User: What surface of the target does this nanobody cover? The target is the bacterial UPF0235 protein Thena_0803.

Target sequence: MDYKIELKVTPNAKKESIEIKDGKIYCKVSAPPEDGKANRRVIELISEFFDCKRKDVEIFSGEKSKNKILLIKSENIFKKIKGWEQ

Starting nanobody: EVQLAESGGGLVEPGGSLRLSCAASGRITSALAVGWGRQAPGKQRELVATILFNGTIMYVDSVKGRFTISRDNAKNTVYLQMNSLKPEDTAVYYCNALSTRSLRGLGRSWGQGTQVTVSS

The predicted pose of the binder on its target:
């Protein structure tokens, strides 16, 4: 149950956000890009957004790039989307 | 807020087909998920079919192989082709869109529904 998600990261943002446009997620983080700080914040925000554990979110490619692919290894992504059931 | 309008419901005999349409006021490609749910009288609303923002399609087991969800991004419209209909498919069918409004704020929009009745 692994999902690959295309992501564009903007580090050093004054306001954090997650937006979806044309099949891609745009993630703004306040953390700087150095020393993996932005990447750790991205993992935090994305795991909260999909209601899964941080260990279930990995950077699949683009670790040093603003354009990343994340791998999400969690059944909880279905629960958030399937919130149609109540 | 995305406004959704369903059409295409009606009365059909068992084994028949219907095609539902959902016209959206906002970009469906900006939603986390779009799809269809249904609610039979006296029952809870259930998921039927979903298209995720990345194109992944999911169905509830009871409709797999009979129902097909699709979308036309140019027309901003979501479809549900329903084949081999059974009396247990009788329900009000609702279009749904799940969109983000903030980091943790998801906005869910539903249409007003279209009745599907499968009866001999």
């Amino acid at each position: 149950m692994d999902y690959k998600i295309e992501l564009k990261v903007t580090p050093n943002a004054k306001k954090e956000s997650i937006e979806i446009k044309d099949g891609k997620i745009y993630c703004k983080v306040s953390a700087p890009p150095e020393d993996g700080k932005a990447n750790r914040r991205v993992i935090e925000l994305i795991s909260e957004f999909f209601d899964c554990k941080r260990k279930d979110v990995e950077i699949f490619s683009g670790e040093k790039s603003k354009n990343k692919i994340l791998l999400i290894k969690s059944e909880n992504i279905f629960k958030k989307i399937k919130g149609w059931e109540q | 807020e995305v406004q959704l309008a369903e059409s295409g419901g009606g009365l059909v005999e068992p084994g028949g087909s219907l095609r539902l349409s959902c016209a959206a006021s906002g970009r469906i490609t900006s939603a986390l998920a779009v799809g269809w749910g249904r609610q039979a009288p006296g029952k809870q609303r259930e998921l039927v079919a979903t298209i995720l923002f990345n194109g992944t399609i999911m169905y509830v087991d009871s409709v797999k192989g009979r129902f097909t969800i699709s979308r036309d991004n140019a027309k901003n419209t979501v479809y549900l082709q329903m084949n081999s209909l059974k009396p247990e498919d009788t329900a009000v069918y609702y279009c749904n869109a799940l969109s983000t409004r903030s980091l943790r704020g998801l906005g869910r929009s539903w249409g007003q529904g279209t009745q599907v009745t499968v009866s001999s």

Expert: It covers a largely hydrophobic face where strands meet two helices. The target's strands offer Ile5, Ile18, Ile20 and Ile25, and its helices Leu45, Phe49, Phe50, Phe78 and Ile81, with Asp22 and Trp84 in neighboring loops. Numbering is sequential along each chain, with no antibody scheme. Every structure and outcome here is computed, and none is measured.

User: Does Leu52Pro with Phe53Met and Leu98Arg sacrifice binding strength?

Expert: Yes, predicted strength falls. Originally, the binder's Leu52 and Leu98 rest on target Ile81, while its Phe53 nestles among Ile5, Ile20, Gly23 and Ile25. The mutant cannot be placed reliably, so its contacts are unknown. Proline may distort CDR2, or arginine may put charge against a greasy surface. The starting design stays.

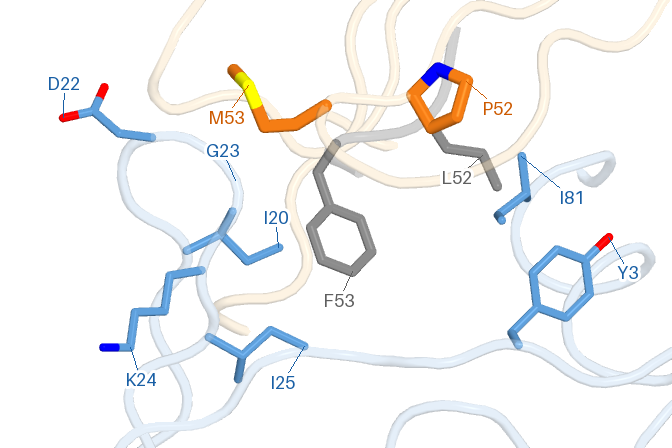
Phe53Met and Leu52Pro laid onto the earlier pose near target Ile20, Ile25 and Ile81, with old side chains gray, new ones orange and target residues blue. In every panel, a dashed line is a polar contact in that particular model; the text goes by what most predictions agree on, which may be fewer bonds.

User: What is your verdict on Leu98Ile alone: a help, a hindrance, or neither?

Expert: Neither, by prediction. Isoleucine in CDR3 meets target Ile81 as leucine does, a plausible swap between similar hydrophobic side chains. A salt bridge also appears between binder Arg27 and target Asp22, without evident benefit. The mutation is not kept.

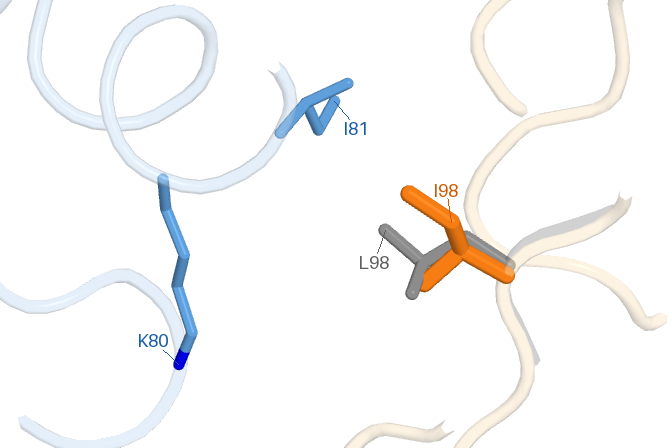
Leu98Ile beside target Lys80 and Ile81.

User: Would you expect Thr29Val, Ser30Gly and Phe53Leu to loosen the binder's hold?

Expert: Yes, the modelled hold loosens. In CDR1, Thr29 hydrogen-bonds to target Asp22, and Ser30 grazes Ile20 and Lys21. Valine lacks threonine's hydroxyl, glycine adds flexibility, and leucine is smaller than Phe53. With no dependable pose for the mutant, the cause stays open, and the starting design remains.

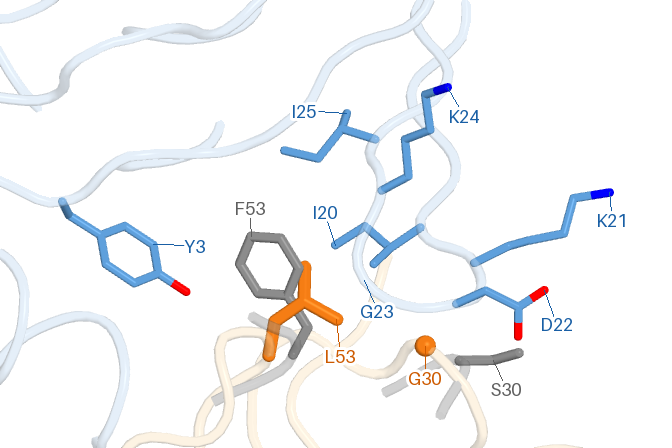
Phe53Leu and Ser30Gly near target Ile20, Lys21 and Ile25.

User: Is Gly105Pro expected to keep, gain or lose binding?

Expert: It is likely to gain binding. This CDR3 glycine has no lasting contact, whereas proline lies against target Phe49 and Trp84. Binder Leu32 also reaches Trp84 and Thr100 reaches Ile20, although Leu106 leaves Phe49. Proline probably covers aromatic surface while stiffening the loop. This becomes the best design so far.

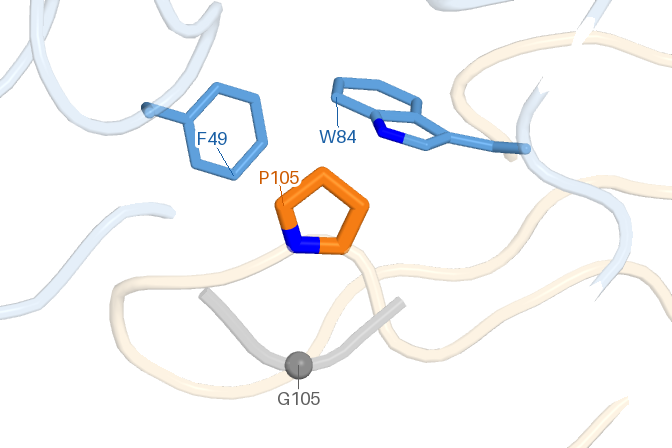
Gly105Pro against target Phe49 and Trp84, with the old binder laid onto the new pose.

User: Should I worry about Arg27Tyr, Leu32Ser and Leu103Phe?

Expert: Yes, binding is predicted to worsen sharply. Binder Arg27 has no regular partner, but Leu32 touches target Ile20, Phe49, Phe50, Ile81 and Trp84, and Leu103 lies along Glu16, Ser17, Ile18 and Leu45. Serine may leave a hollow, or phenylalanine may crowd its site, but the mutant's position is too uncertain to tell. All three are dropped.

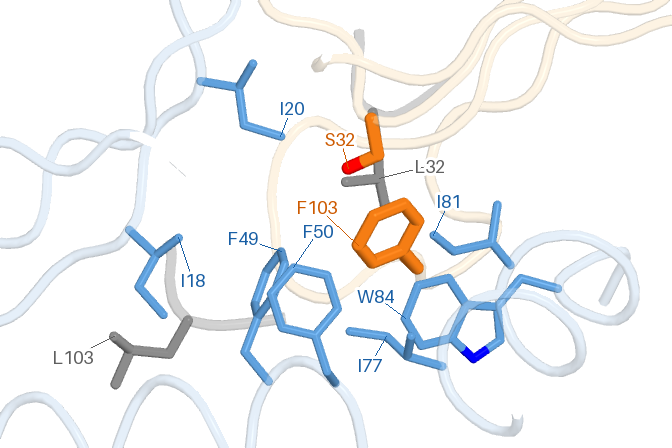
Leu103Phe and Leu32Ser laid onto the earlier pose near target Ile18, Ile20 and Phe49.

User: Does Phe53Leu by itself sacrifice strength?

Expert: No, predicted strength is preserved. Leucine keeps target Ile20, Gly23 and Ile25 while giving up Ile5 and Phe50, so an aromatic ring seems optional here. The earlier loss involving Phe53Leu may therefore owe more to the accompanying mutations, though that mutant also lacks Pro105. Phe53 stays.

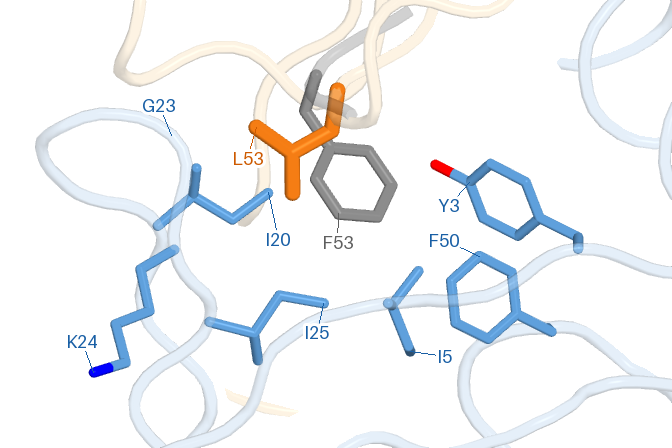
Phe53Leu among target Ile5, Ile20, Ile25 and Phe50.

User: Is Ser102Gly a help, a hindrance, or neither?

Expert: Neither, in the prediction. Both serine and glycine form a backbone-to-backbone hydrogen bond from CDR3 to target Ile18. That bond needs no side chain, which probably explains the tolerance. The mutation is not carried forward.

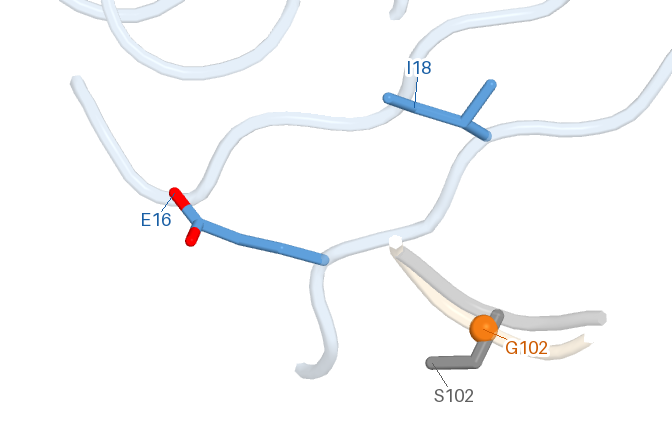
Ser102Gly beside target Glu16 and Ile18.

User: Would Arg27His, Thr29Asp and Ser30Ile loosen the hold?

Expert: No, the computed hold is about the same. Binder position 27 still has no stable partner, and Ile30 only brushes target Ile20 and Lys21, as serine does. Asp29 keeps the backbone bond to Asp22 but trades threonine's other hydrogen bond for a pairing of negative charges. This design seems to absorb that, but none of the mutations is adopted.

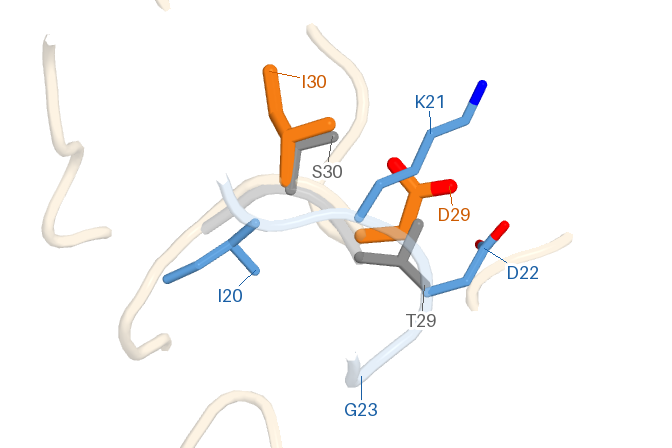
Thr29Asp and Ser30Ile near target Ile20, Lys21 and Asp22.

User: With Arg27Lys, Pro105Met and Leu106Trp, should binding hold, rise or fall?

Expert: It is predicted to rise substantially. Binder Leu106 has no consistent contact in the Pro105 design, but tryptophan spreads across target Phe49, Lys80, Ile81 and Trp84, with a backbone hydrogen bond to Trp84. Lys27 forms a salt bridge with Asp22, while Met105 gives up proline's packing and merely skims Trp84 and Gln86. The broad indole ring is an attractive explanation, though the three mutations are not separated. Together they make the new best design so far.

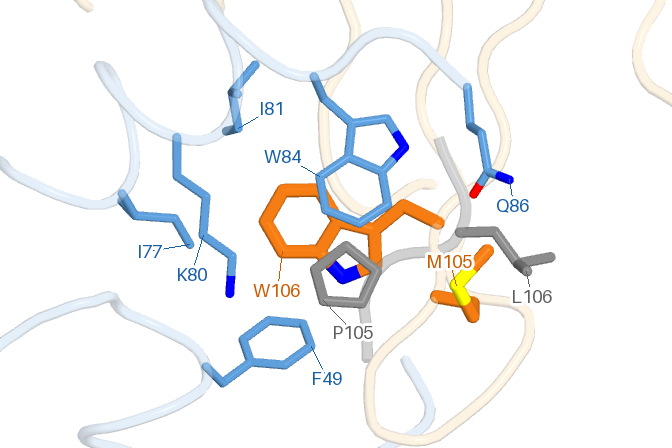
Leu106Trp and Pro105Met near target Phe49, Lys80, Ile81 and Trp84.

User: Is Leu98Tyr cause for concern?

Expert: Yes, predicted binding is much worse. Tyrosine still touches target Ile81, as leucine does, but binder Trp106 loses both its contact with Ile81 and its hydrogen bond to Trp84. The larger ring probably crowds the tryptophan out of position, so keeping a residue's own contact is not enough. Leu98 stays.

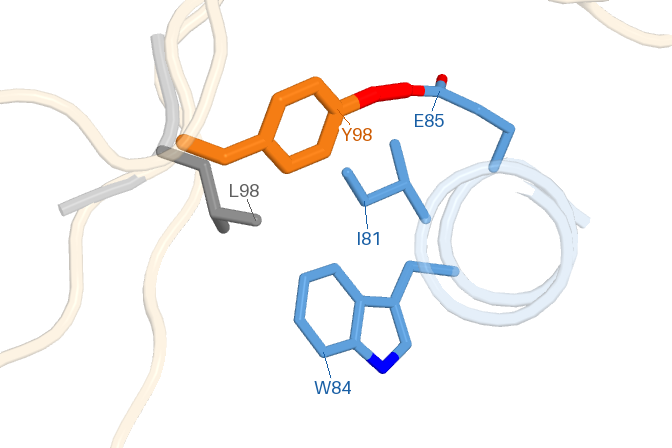
Leu98Tyr near target Ile81, Trp84 and Glu85.

User: Does Met58Asp cost binding strength?

Expert: Yes, the predicted cost is large. Methionine in CDR2 lies against target Glu75 and Phe78, whereas aspartate leaves both for a salt bridge with Lys82. Binder Lys27 also loses its bridge to Asp22, and framework Leu47 leaves Ile81. An exposed charge pair seems a poor substitute for covering Phe78, and Met58 is retained.

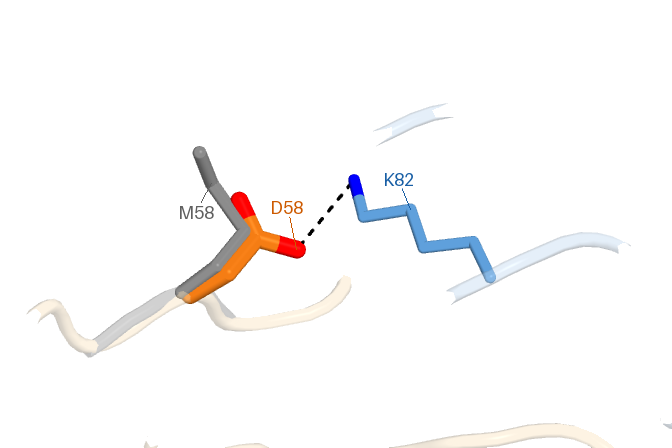
Met58Asp beside target Lys82, with the old binder laid onto the new pose.

User: What is your verdict on Ser30Thr, Thr100Ala and Leu103Gln?

Expert: A major hindrance, as modelled. Binder position 30 remains marginal, and Ala100 still meets target Phe49. Gln103 keeps Ser17 and Ile18 and hydrogen-bonds to the Ile18 backbone, but loses leucine's contact with Leu45. A polar group may suit that spot badly, although the Lys27 salt bridge also disappears and no single cause is established. The mutant is set aside.

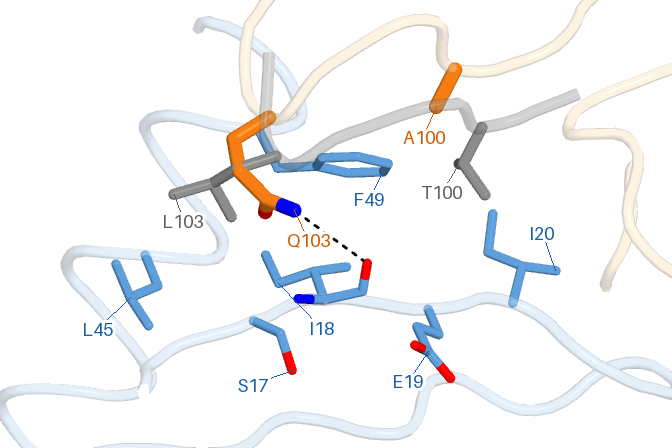
Leu103Gln and Thr100Ala near target Ile18, Leu45 and Phe49.

User: Would you expect Thr29Asp, Thr56Val and Leu98Val to loosen the hold?

Expert: Yes, the predicted hold loosens greatly. Asp29 brings its charge close to target Asp22 and loses the backbone bond to Gly23, while binder Lys27 ends up near the like-charged Lys21. Val56 barely reaches Phe78, where threonine covers Met1, Tyr3 and Phe78, and Val98 shifts from Ile81 to Trp84. Since Asp29 is tolerated in an earlier mutant, repulsion alone is an uncertain explanation. Nothing is kept.

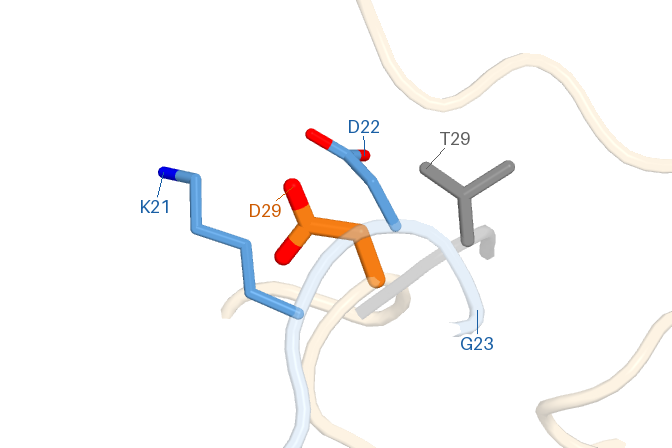
Thr29Asp beside target Lys21, Asp22 and Gly23.

User: Are Met58Glu, Thr100Val and Trp106Phe expected to keep, gain or lose binding?

Expert: They are likely to lose a great deal. Phe106 retains target Phe49 and Trp84 but lacks tryptophan's reach to Lys80 and Ile81, and the hydrogen bond is gone. Glu58 stays on Phe78 but leaves Glu75, and Val100 keeps Phe49. The smaller ring and the new charge could both contribute. The best design so far stands.

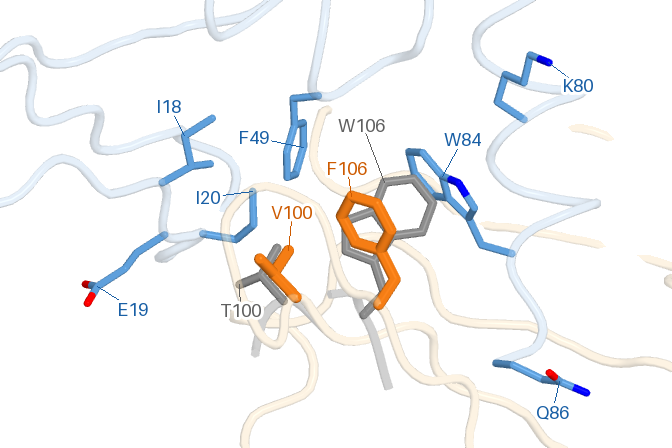
Trp106Phe and Thr100Val near target Ile20, Phe49, Lys80 and Trp84.

User: Should Leu32Ser, Leu98Ile and Gly107Phe worry me?

Expert: Yes, binding is predicted to drop steeply. Ser32 hardly reaches target Ile20 and Phe49, which leucine covers. Ile98 keeps Ile81 and adds Trp84, while Phe107 finds no steady partner in place of glycine's slight touch on Gln86. Leu98Ile alone is neutral in the starting design, so suspicion falls more on the other two. The mutant is discarded.

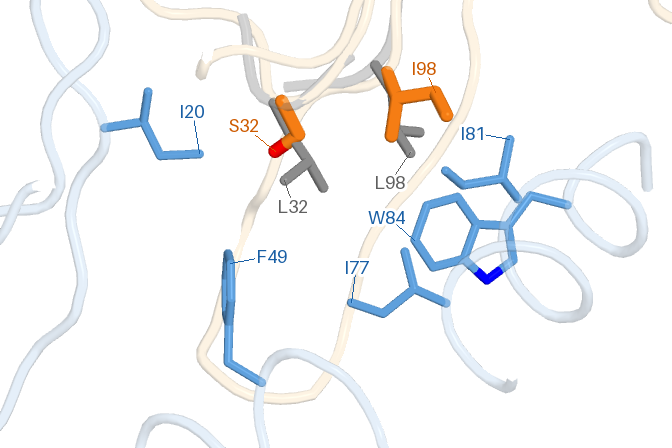
Leu32Ser and Leu98Ile near target Ile20, Phe49, Ile81 and Trp84.

User: Do Thr29Gln, Leu52Phe and Thr56Met sacrifice strength?

Expert: Yes, predicted strength falls heavily. Phe52 keeps target Phe78 but exchanges Tyr3 and Ile77 for Ile81. Met56 loses Met1, and Gln29 keeps only the backbone bond to Asp22. Binder Thr50 and Asn54 also part from Phe78 and Ile5, suggesting that the bulkier side chains unseat CDR2. None is retained.

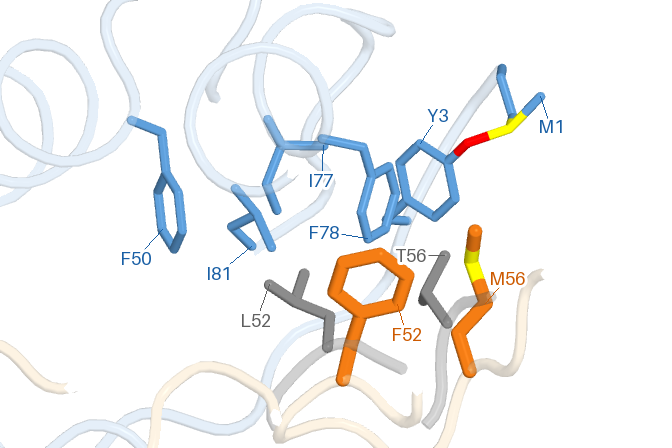
Leu52Phe and Thr56Met near target Met1, Tyr3, Ile77 and Phe78.

User: Do Thr50Asp, Phe53Glu and Arg104Pro help, hinder, or neither?

Expert: They hinder badly, by prediction. Binder Thr50 rests on target Phe78, Phe53 fills its isoleucine-lined site, and Arg104 forms a salt bridge with Glu48 despite lying near Arg41. The mutant has no trustworthy pose. Two acids facing hydrophobic surface and the removal of that bridge are plausible causes. The best design so far is unchanged.

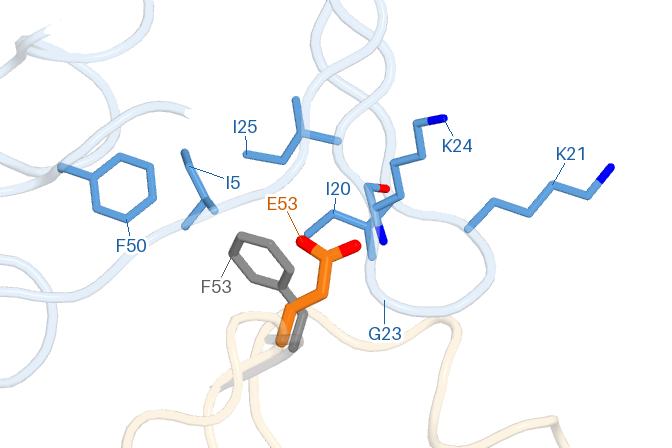
Phe53Glu laid onto the earlier pose among target Ile5, Ile20, Ile25 and Phe50.

User: Would Thr50Tyr, Leu98Ala and Trp106Gln loosen the hold?

Expert: Yes, the modelled hold is far looser. Gln106 keeps none of tryptophan's contacts, Ala98 moves from target Ile81 to Trp84, and Tyr50 moves from Phe78 to Ile81. Lost hydrophobic cover over the helices is a likely reason, though its share among the mutations is unknown. These are not kept.

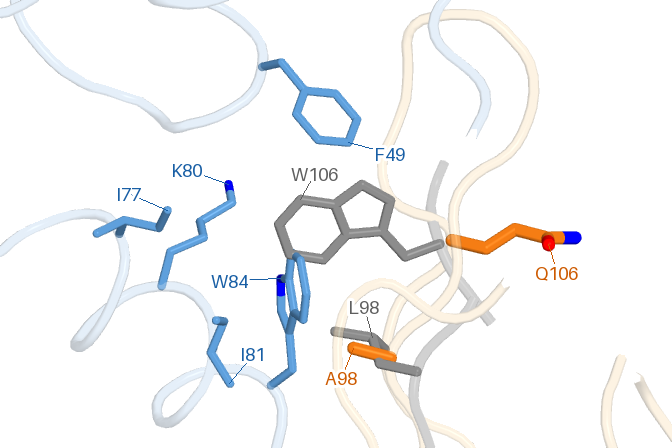
Trp106Gln and Leu98Ala near target Phe49, Lys80, Ile81 and Trp84.

User: With Thr29Ser, Leu32Phe and Thr56Asp, should binding hold, rise or fall?

Expert: It is predicted to fall a long way. Phe32 keeps target Ile20 and trades Phe49 for Phe50, Ile77 and Ile81, but the whole binder shifts. Ser29 loses the backbone bonds to Asp22 and Gly23, and Asp56 swaps threonine's packing for a hydrogen bond to Tyr3. The ring may gain its contacts by displacing other parts of the binder. The mutant is not adopted.

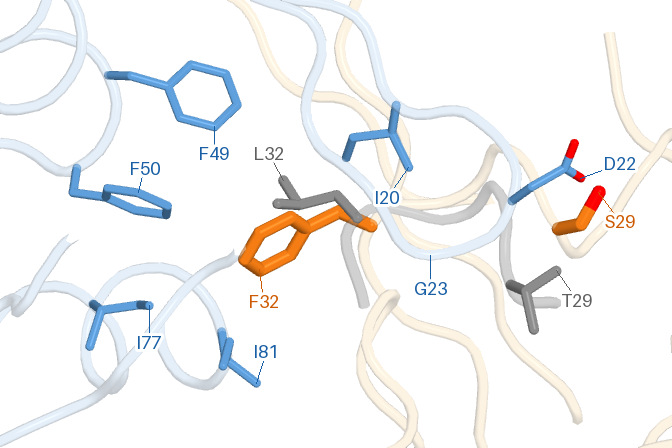
Leu32Phe and Thr29Ser near target Ile20, Asp22, Phe50 and Ile81.

User: Which design is best overall?

Expert: The one carrying Arg27Lys, Gly105Met and Leu106Trp relative to the start. It is predicted to bind far better than the starting nanobody, and its interface is modelled with confidence.

Final sequence: EVQLAESGGGLVEPGGSLRLSCAASGKITSALAVGWGRQAPGKQRELVATILFNGTIMYVDSVKGRFTISRDNAKNTVYLQMNSLKPEDTAVYYCNALSTRSLRMWGRSWGQGTQVTVSS

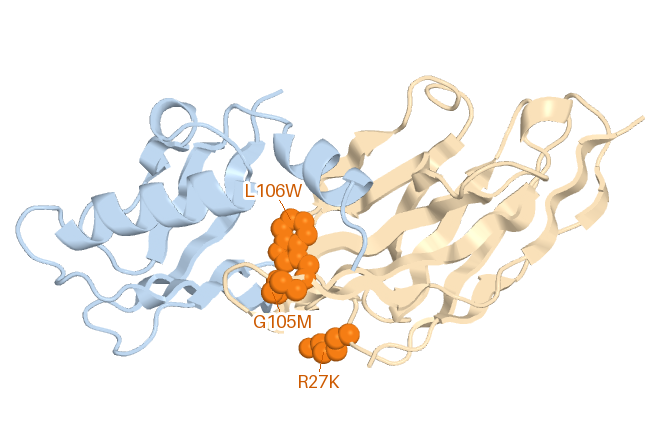
The final complex, with the target pale blue, the binder pale orange and side chains that differ from the start as orange spheres.

User: What does this target want from a binder?

Expert: The predictions favor well-fitted hydrophobic cover. On the binder, that means tryptophan at 106 across target Phe49, Lys80, Ile81 and Trp84, with a leucine-sized residue at 98 leaving it room. It also means phenylalanine or leucine at 53 against Ile20 and Ile25, leucines at 32 and 103, and Thr50, Leu52, Thr56 and Met58 around target Phe78. At the rim, the favored design has binder Lys27 and Thr29 engaging target Asp22, and Arg104 pairing with Glu48.

The predictions disfavor tyrosine at 98 and aspartate at 58, each tested alone. Less certainly, because the evidence comes from combined mutations, they argue against shrinking Trp106, enlarging the residues around Phe78, or putting polar side chains at 32, 53 or 103. A new salt bridge or hydrogen bond does not appear to repay lost packing on this face.